Target, the leucine-responsive regulatory protein from Pseudomonadota: MTMLDNYDHKILKLLQSDGRMTITELSNQIGLSKTPCLNRVRKLETKGYIRGYRALINHDLVNDNHIAFVQIKMDNTKTQALNAFNAAIMEIPEVVQCHMIASHFDYLLKVRTNNMESYRKVLGEKISALPHVQSSSTFVVMEEVKSYT

Starting design, a 93-residue minibinder: SNPQDEFIDDVEAKFKAIKAEDKDPKMQRIIELFYMSLTFLGVDYLKEGKTLDEYAKEARIILDKFLARWGKKGKRSFIRLYFLMLEAYAKQQ

In silico complex, binder last:
Amino acid sequence: MTMLDNYDHKILKLLQSDGRMTITELSNQIGLSKTPCLNRVRKLETKGYIRGYRALINHDLVNDNHIAFVQIKMDNTKTQALNAFNAAIMEIPEVVQCHMIASHFDYLLKVRTNNMESYRKVLGEKISALPHVQSSSTFVVMEEVKSYT
Amino acid sequence: SNPQDEFIDDVEAKFKAIKAEDKDPKMQRIIELFYMSLTFLGVDYLKEGKTLDEYAKEARIILDKFLARWGKKGKRSFIRLYFLMLEAYAKQQ
């Protein structure tokens, strides 16, 4: 395993805060010239320490600000059932987060849609079709107070 | 049709009328969030066989949160929707 040094950690921290930081700005802040800084960034990307870059969207301005959390209870939690569910969930773009939960329910989904009608369609057609789902419970978000994703 | 679909169908037109009475687009969205909250609580509870009393208790917690946050402008709409949803749930008992 390639060890991350102090330069690598600084690069990760800075890019996590500003993914559009130029190599010039980044190299200046960490104390390297541009070429070794660029090589380190590329290595972090190719080694998978940086998985990608994404825009943070103002969902109020684009009118897709309906969020619901969905608790999923599975009919069984054997490896085959979990693998089937995990694969199927990747194909539902409205599900923006999915976590396996150590509790009385098995998964917590974050679902982003434009309105109640689109949520009802996603729930009834996509989420209800997920393999091994026994039951689901919907919790509508009143306000998104803080979000990094 | 199933009880969940009948529950939704019973309230949808009345919800749209209540929402349309408020001309502020921000308040219309808040009224819709409240309606959505009570609707999917009801759908989930109907699937679980919960009583009207159980639905009303949890729906009241939601009502109180919306009243605390937006009651100055939304109180009338929230209260009307709350009782509309209780009536619709009761029909499915």
């Amino acid at each position: 395993m390639t060890m991350l040094d102090n330069y690598d950690h600084k690069i990760l921290k800075l890019l996590q805060s500003d993914g559009r930081m130029t190599i010039t700005e980044l190299s200046n802040q960490i104390g390297l010239s541009k070429t070794p800084c660029l090589n380190r960034v590329r290595k972090l990307e190719t080694k998978g320490y940086i998985r990608g870059y994404r825009a943070l969207i103002n969902h109020d301005l684009v009118n897709d600000n309906h969020i619901a959390f969905v608790q999923i209870k599975m009919d069984n939690t054997k490896t085959q059932a979990l693998n089937a569910f995990n694969a199927a969930i990747m194909e539902i773009p409205e599900v923006v987060q999915c976590h396996m939960i150590a509790s009385h329910f098995d998964y917590l989904l974050k679902v982003r849609t434009n309105n109640m009608e689109s949520y009802r369609k996603v729930l009834g057609e996509k989420i209800s079709a997920l393999p091994h789902v026994q039951s689901s419970s919907t919790f509508v978000v009143m306000e998104e107070v803080k979000s990094y994703t | 049709s199933n009880p969940q679909d009948e529950f939704i169908d019973d309230v949808e037109a009345k919800f749209k009328a209540i929402k349309a009475e408020d001309k502020d687009p921000k308040m219309q969205r808040i009224i819709e969030l409240f309606y959505m909250s009570l609707t999917f609580l009801g759908v989930d509870y109907l699937k679980e066989g919960k009583t009207l009393d159980e639905y009303a208790k949890e729906a009241r917690i939601i009502l109180d949160k919306f009243l605390a946050r937006w009651g100055k402008k939304g109180k009338r709409s929230f209260i009307r929707l709350y009782f509309l949803m209780l009536e619709a749930y009761a029909k499915q008992q």

The site combines a target helix (Met116, Tyr119, Arg120, Leu123), a strand (Ser135 to Val140) and loops around Asn65 and Met142. Binder helix 2 lies against the helix and strand, with Met36 and Phe40 at the centre. Binder helix 3 meets target Met142 and Glu143, while binder Asp5 forms a salt bridge with target Arg120.

All structures and binding effects here are computed, not measured. Each mutant is compared with its parent, the best design so far.

## Mutant 1: R29L + S37D

Swapping in R29L + S37D is predicted to leave a much weaker binder. In the parent's helix 2, Arg29 hydrogen-bonds to target Asn65 and Ser37 rests on target Val140. The mutant cannot be placed reliably on the target. Leucine lacks arginine's hydrogen-bonding group, and aspartate would put a charge against a hydrophobic residue, so either edit could be responsible.

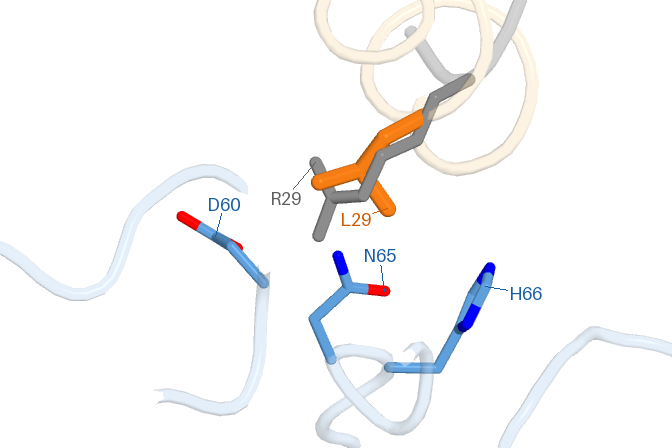
R29L near target Asp60, Asn65 and His66, with the old side chain gray, the new one orange and target residues blue. Only one of the repeated predictions is pictured each time, with dashes for its possible hydrogen bonds; some don't hold up in repeat predictions, and the text doesn't count them.

## Mutant 2: D5S + E32T

D5S + E32T yields a binder modelled to grip about as firmly as the parent, which is retained. Binder Ser5 gives up the salt bridge to target Arg120, but binder Glu12 takes it over, possibly offsetting the loss. In helix 2, Thr32 only grazes target His66 and Met116, much as Glu32 does.

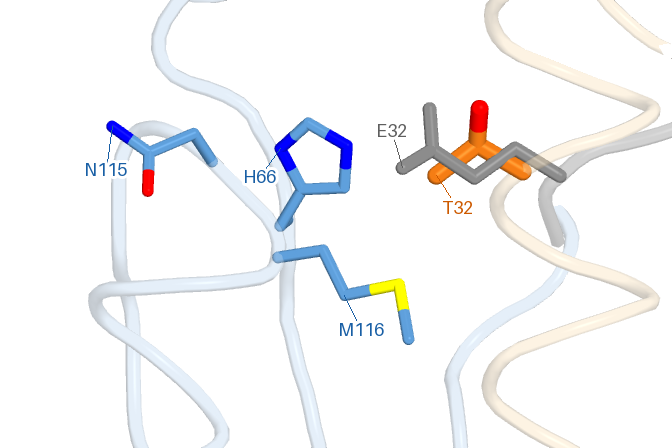
E32T beside target His66, Asn115 and Met116.

## Mutant 3: F40Y + Q92K

Adding F40Y + Q92K is expected to make binding tighter, and both edits carry forward. Binder Tyr40 keeps the ring's packing against target Tyr119, Leu123 and Thr138, though not Met116 or Arg120. Binder Glu32 now leans on target Met116, and binder Asp44 moves its hydrogen bond from the target's Thr138 backbone to Ser137. Position 92 in helix 3 has no lasting target contact before or after, so tyrosine is the likelier contributor, although neither edit is tested alone.

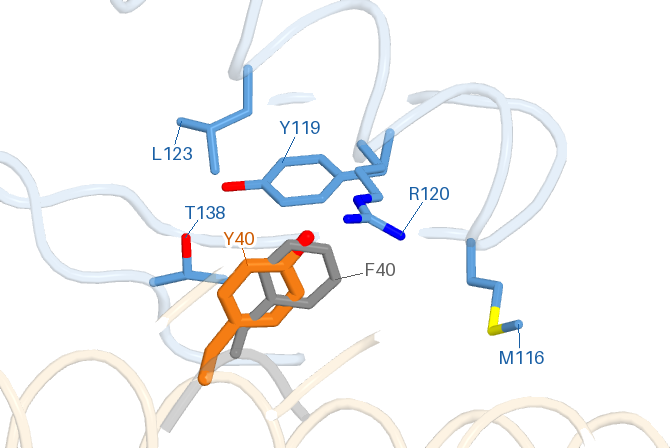
F40Y among target Met116, Tyr119, Arg120, Leu123 and Thr138.

## Mutant 4: M36I + D44P

For M36I + D44P, predicted affinity is lower than the parent's. Binder Met36 reaches target His66, Met116, Tyr119 and Val140, whereas the shorter, branched isoleucine retains only Met116 and Tyr119. Binder Pro44 loses aspartate's hydrogen bond and packing with target Ser137, and may also distort helix 2.

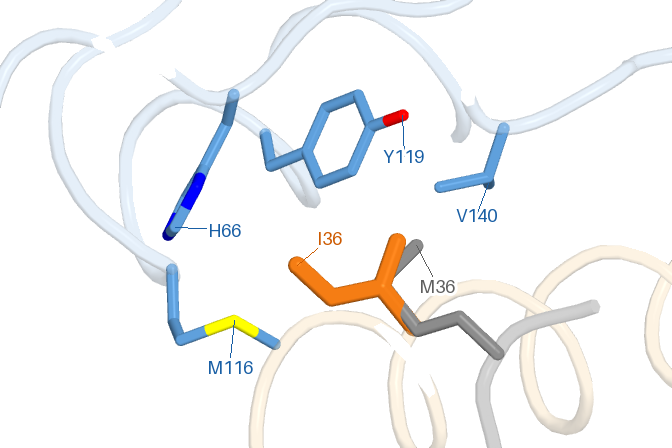
M36I with target His66, Met116, Tyr119 and Val140.

## Mutant 5: K47E + R69W

The K47E + R69W mutant is predicted to bind less tightly than the parent. In binder helix 3, Trp69 lies against target Met142 and Glu143 and hydrogen-bonds to the latter, but arginine's salt bridge to Glu143 is gone. Binder position 47 loses its faint touch on target Ser136, and binder Ile8 leaves target Arg120. The new packing may not repay the lost charge pair.

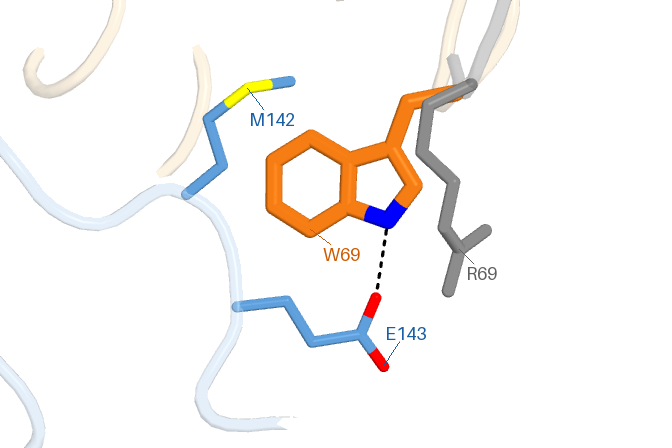
R69W beside target Met142 and Glu143.

## Mutant 6: M36L + D44H

Swapping in M36L + D44H leaves a binder computed to be weaker. Like isoleucine, leucine at binder position 36 holds target Met116 and Tyr119 but misses His66 and Val140. Binder His44 merely brushes target Ser137, without aspartate's hydrogen bond, and binder Ile8 again leaves target Arg120. Methionine's reach and aspartate's bond may both matter, but these mutants cannot separate them.

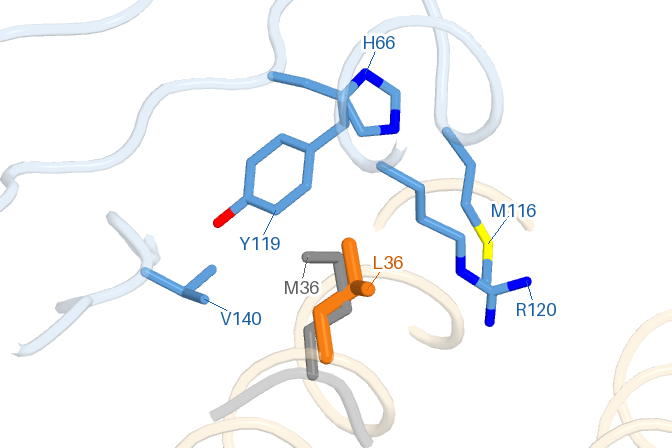
M36L among target His66, Met116, Tyr119, Arg120 and Val140.

## Mutant 7: E32W + L33F

E32W + L33F yields a binder predicted to grip far less firmly. In the parent, Glu32 sits against target Met116, near the like-charged Glu117, and binder Leu33 against target Val140. No dependable bound arrangement emerges for the mutant. Adjacent large rings on helix 2 may crowd the interface, outweighing any relief of charge repulsion.

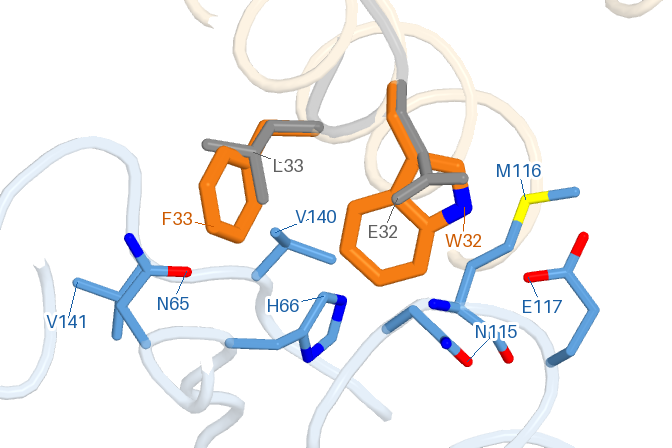
E32W + L33F laid onto the parent's pose, near target His66, Met116, Glu117 and Val140.

## Mutant 8: S37M + Y40Q

Adding S37M + Y40Q is expected to make binding much weaker. Binder Met37 keeps serine's contact with target Val140 and, along with binder Leu33, reaches target Met142. Binder Gln40 hydrogen-bonds to target Tyr119 and touches Thr138 and Val140, but the ring's packing against Tyr119 and Leu123 disappears. Binder Asp44 and Ile8 also let go of target Ser137 and Arg120, respectively. This patch seems to prefer an aromatic ring, though extra bulk at 37 could also displace the helix.

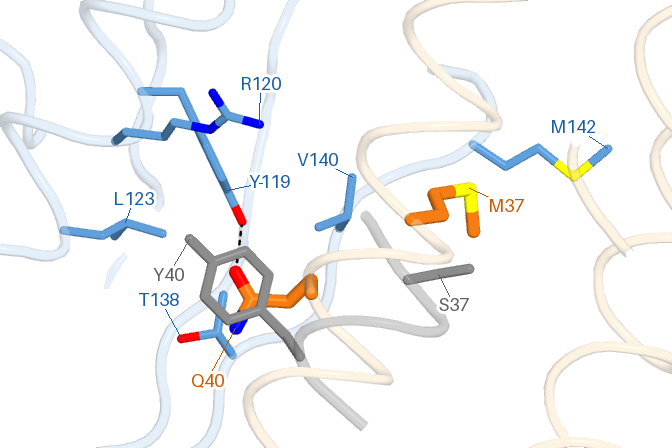
S37M + Y40Q with target Tyr119, Leu123, Thr138, Val140 and Met142.

## Mutant 9: M36I + W70F

For M36I + W70F, computed affinity falls far below the parent's. The mutant's placement is too uncertain to assign contacts. In the parent, Met36 spans the centre of the site and Trp70, in helix 3, covers target Met142. Isoleucine's shorter reach, seen in mutant 4, combined with a smaller ring at 70 may loosen both helices' hold at once.

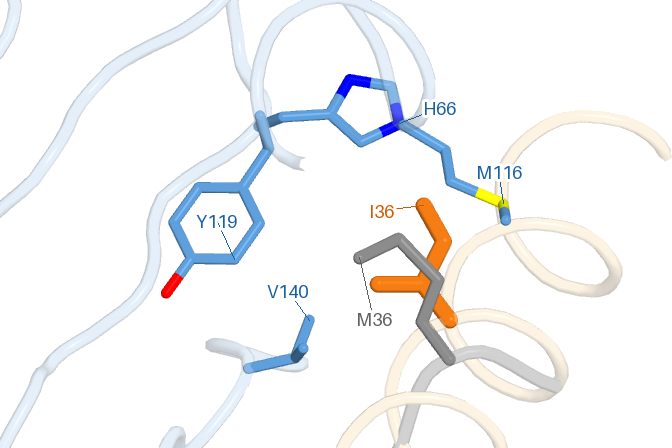
M36I near target His66, Met116, Tyr119 and Val140.

## Mutant 10: F7Y + F66W

The F7Y + F66W mutant is predicted to bind more tightly, and becomes the parent. In binder helix 3, Trp66 lies on target Met142 as phenylalanine does, and its larger ring may cover that flexible, hydrophobic side chain more fully. Binder Arg29 gains a hydrogen bond to target Asn63. Binder loop position 7 makes no persistent target contact with either side chain, though an indirect contribution remains possible.

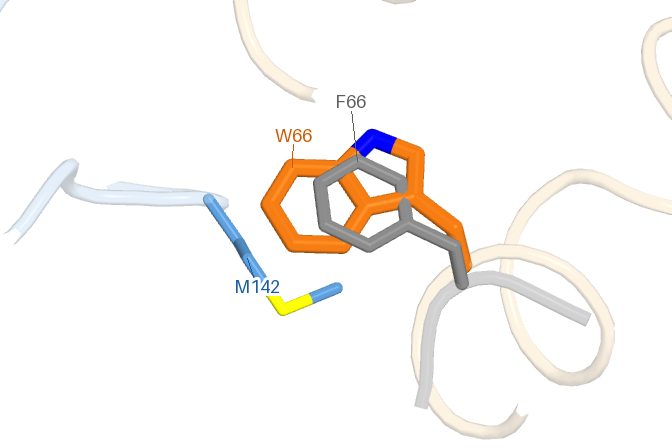
F66W beside target Met142.

## Mutant 11: S1R + F15Y

Swapping in S1R + F15Y is predicted to leave a weaker binder. Neither the binder's N-terminal residue nor position 15 in helix 1 engages the target, before or after. Elsewhere, target His66 trades binder Met36 for binder Arg29 and Glu32, and binder Asp44 shifts its hydrogen bond from target Ser137 to the Thr138 backbone. These indirect changes do not clearly explain the result.

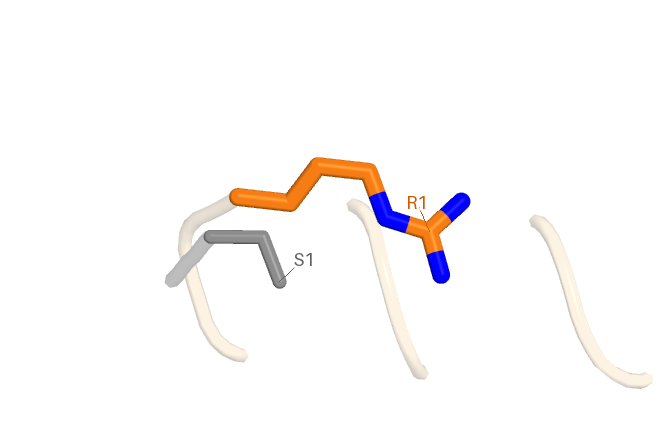
S1R, with no target residue close enough to draw.

## Mutant 12: D5I + E32R

D5I + E32R yields a binder modelled to grip much less firmly. Binder Ile5 loses aspartate's salt bridge and backbone hydrogen bond with target Arg120, and unlike in mutant 2, no replacement bridge appears. Binder Arg32 pairs with target Asp64 and touches His66 and Met116, but forfeits glutamate's hydrogen bond to the Met116 backbone. Binder Met36 and Thr39 also come off target Met116, and binder Arg29 loses its bond to target Asn63. The new salt bridge apparently cannot cover these losses.

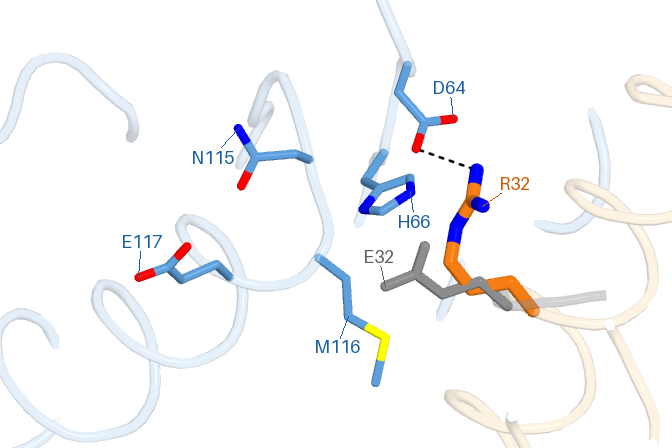
E32R among target Asp64, His66, Asn115, Met116 and Glu117.

## Mutant 13: F15Y + I62V

Adding F15Y + I62V is expected to leave binding about the same, so the parent stays. Binder positions 15 (helix 1) and 62 (helix 3) have no stable target contact in either form. Binder Pro25 and Arg29 add contacts with the target loop at Asn63 and Asp64, without evident benefit.

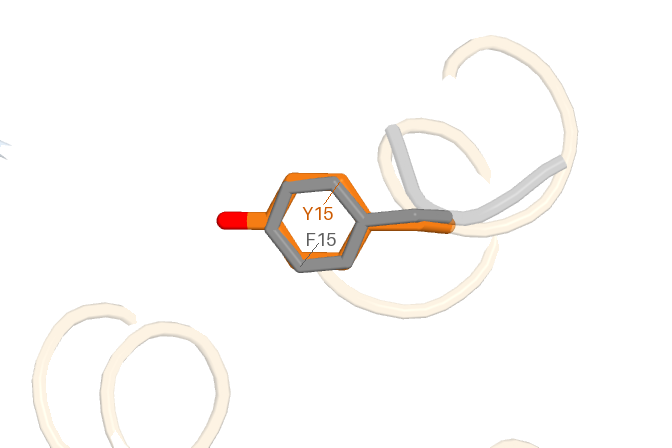
F15Y, with no target residue near enough to show.

## Mutant 14: D5W + M36V

For D5W + M36V, predicted affinity is far lower than the parent's. The modelled complex is unreliable, so any explanation rests on the parent's contacts. Tryptophan cannot replace the charge that binder Asp5 offers target Arg120, and valine is probably too short to span target His66, Met116, Tyr119 and Val140 as binder Met36 does.

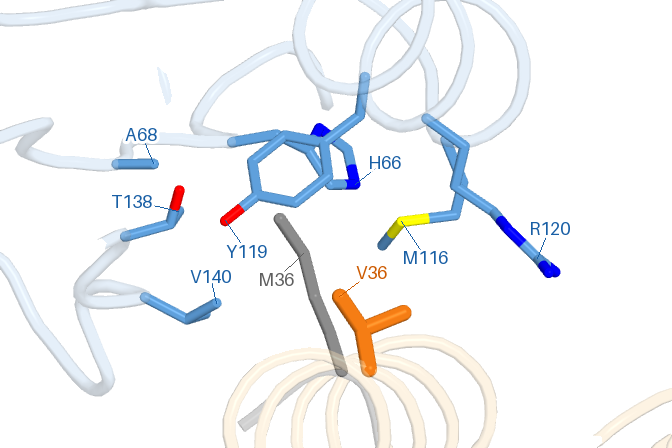
M36V with target residues including His66, Met116, Tyr119 and Val140.

## Mutant 15: S1R + I8V

The S1R + I8V mutant is predicted to bind more tightly, and both edits are kept. In the binder's N-terminal loop, Val8 only skims target Arg120, where isoleucine rests against it, and binder Asp5 now packs against that arginine. The smaller side chain may let the charge pair settle closer. Binder Pro25 and Lys47 gain hydrogen bonds to target Asn63 and the Ser136 backbone, respectively. Binder position 1 still has no lasting target contact, and since S1R also appears in mutant 11, its role is unclear.

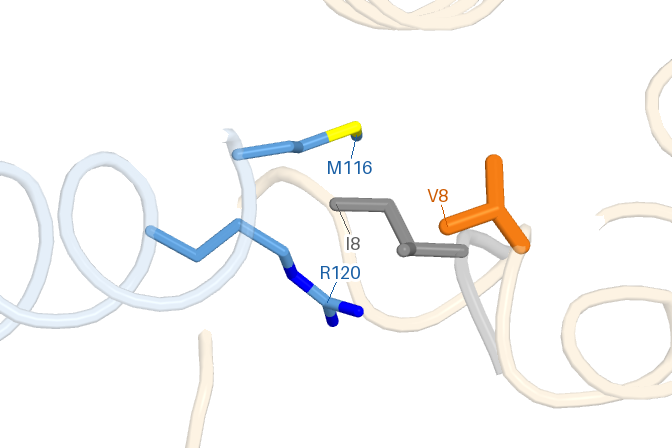
I8V beside target Met116 and Arg120.

## Best design

The best design carries S1R + F7Y + I8V + F40Y + F66W + Q92K. It is predicted to bind much more tightly than the starting design, with a confidently modelled interface.

Final sequence: RNPQDEYVDDVEAKFKAIKAEDKDPKMQRIIELFYMSLTYLGVDYLKEGKTLDEYAKEARIILDKWLARWGKKGKRSFIRLYFLMLEAYAKKQ

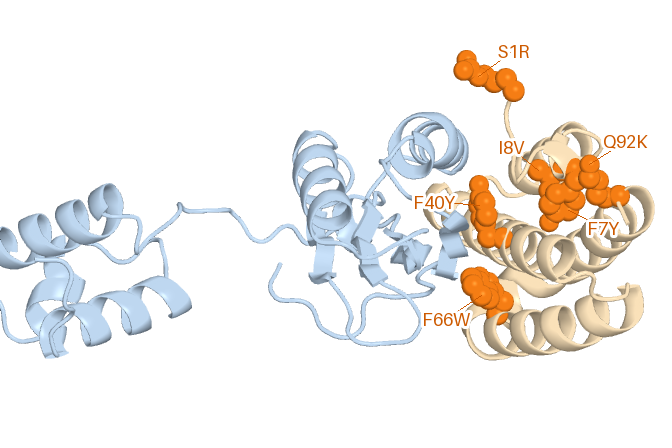
The whole final complex, with the target pale blue, the binder pale orange and side chains that differ from the start as orange spheres.

## What this target wants

The predictions favor a hydrophobic centre on binder helix 2: a long, unbranched methionine at 36 spanning target His66, Met116, Tyr119 and Val140, and an aromatic ring at 40, here tyrosine, against target Tyr119, Leu123 and Thr138. On helix 3, they favor large aromatics at 66 and 70 around target Met142.

At the rim, they favor complementary polar groups. Binder Asp5 and Asp9 pair with target Arg120, and binder Arg69 with target Glu143. Binder Arg29, Glu32 and Asp44 hydrogen-bond to the target's Asn63, Met116 backbone and Ser137, respectively.

Because the edits come in pairs, advice on single positions is inferred. With that caveat, the predictions argue against branched side chains at binder position 36, losing the ring at 40, charge or bulk at 37, large rings at 32 and 33, and giving up a rim salt bridge or hydrogen bond for extra hydrophobic surface.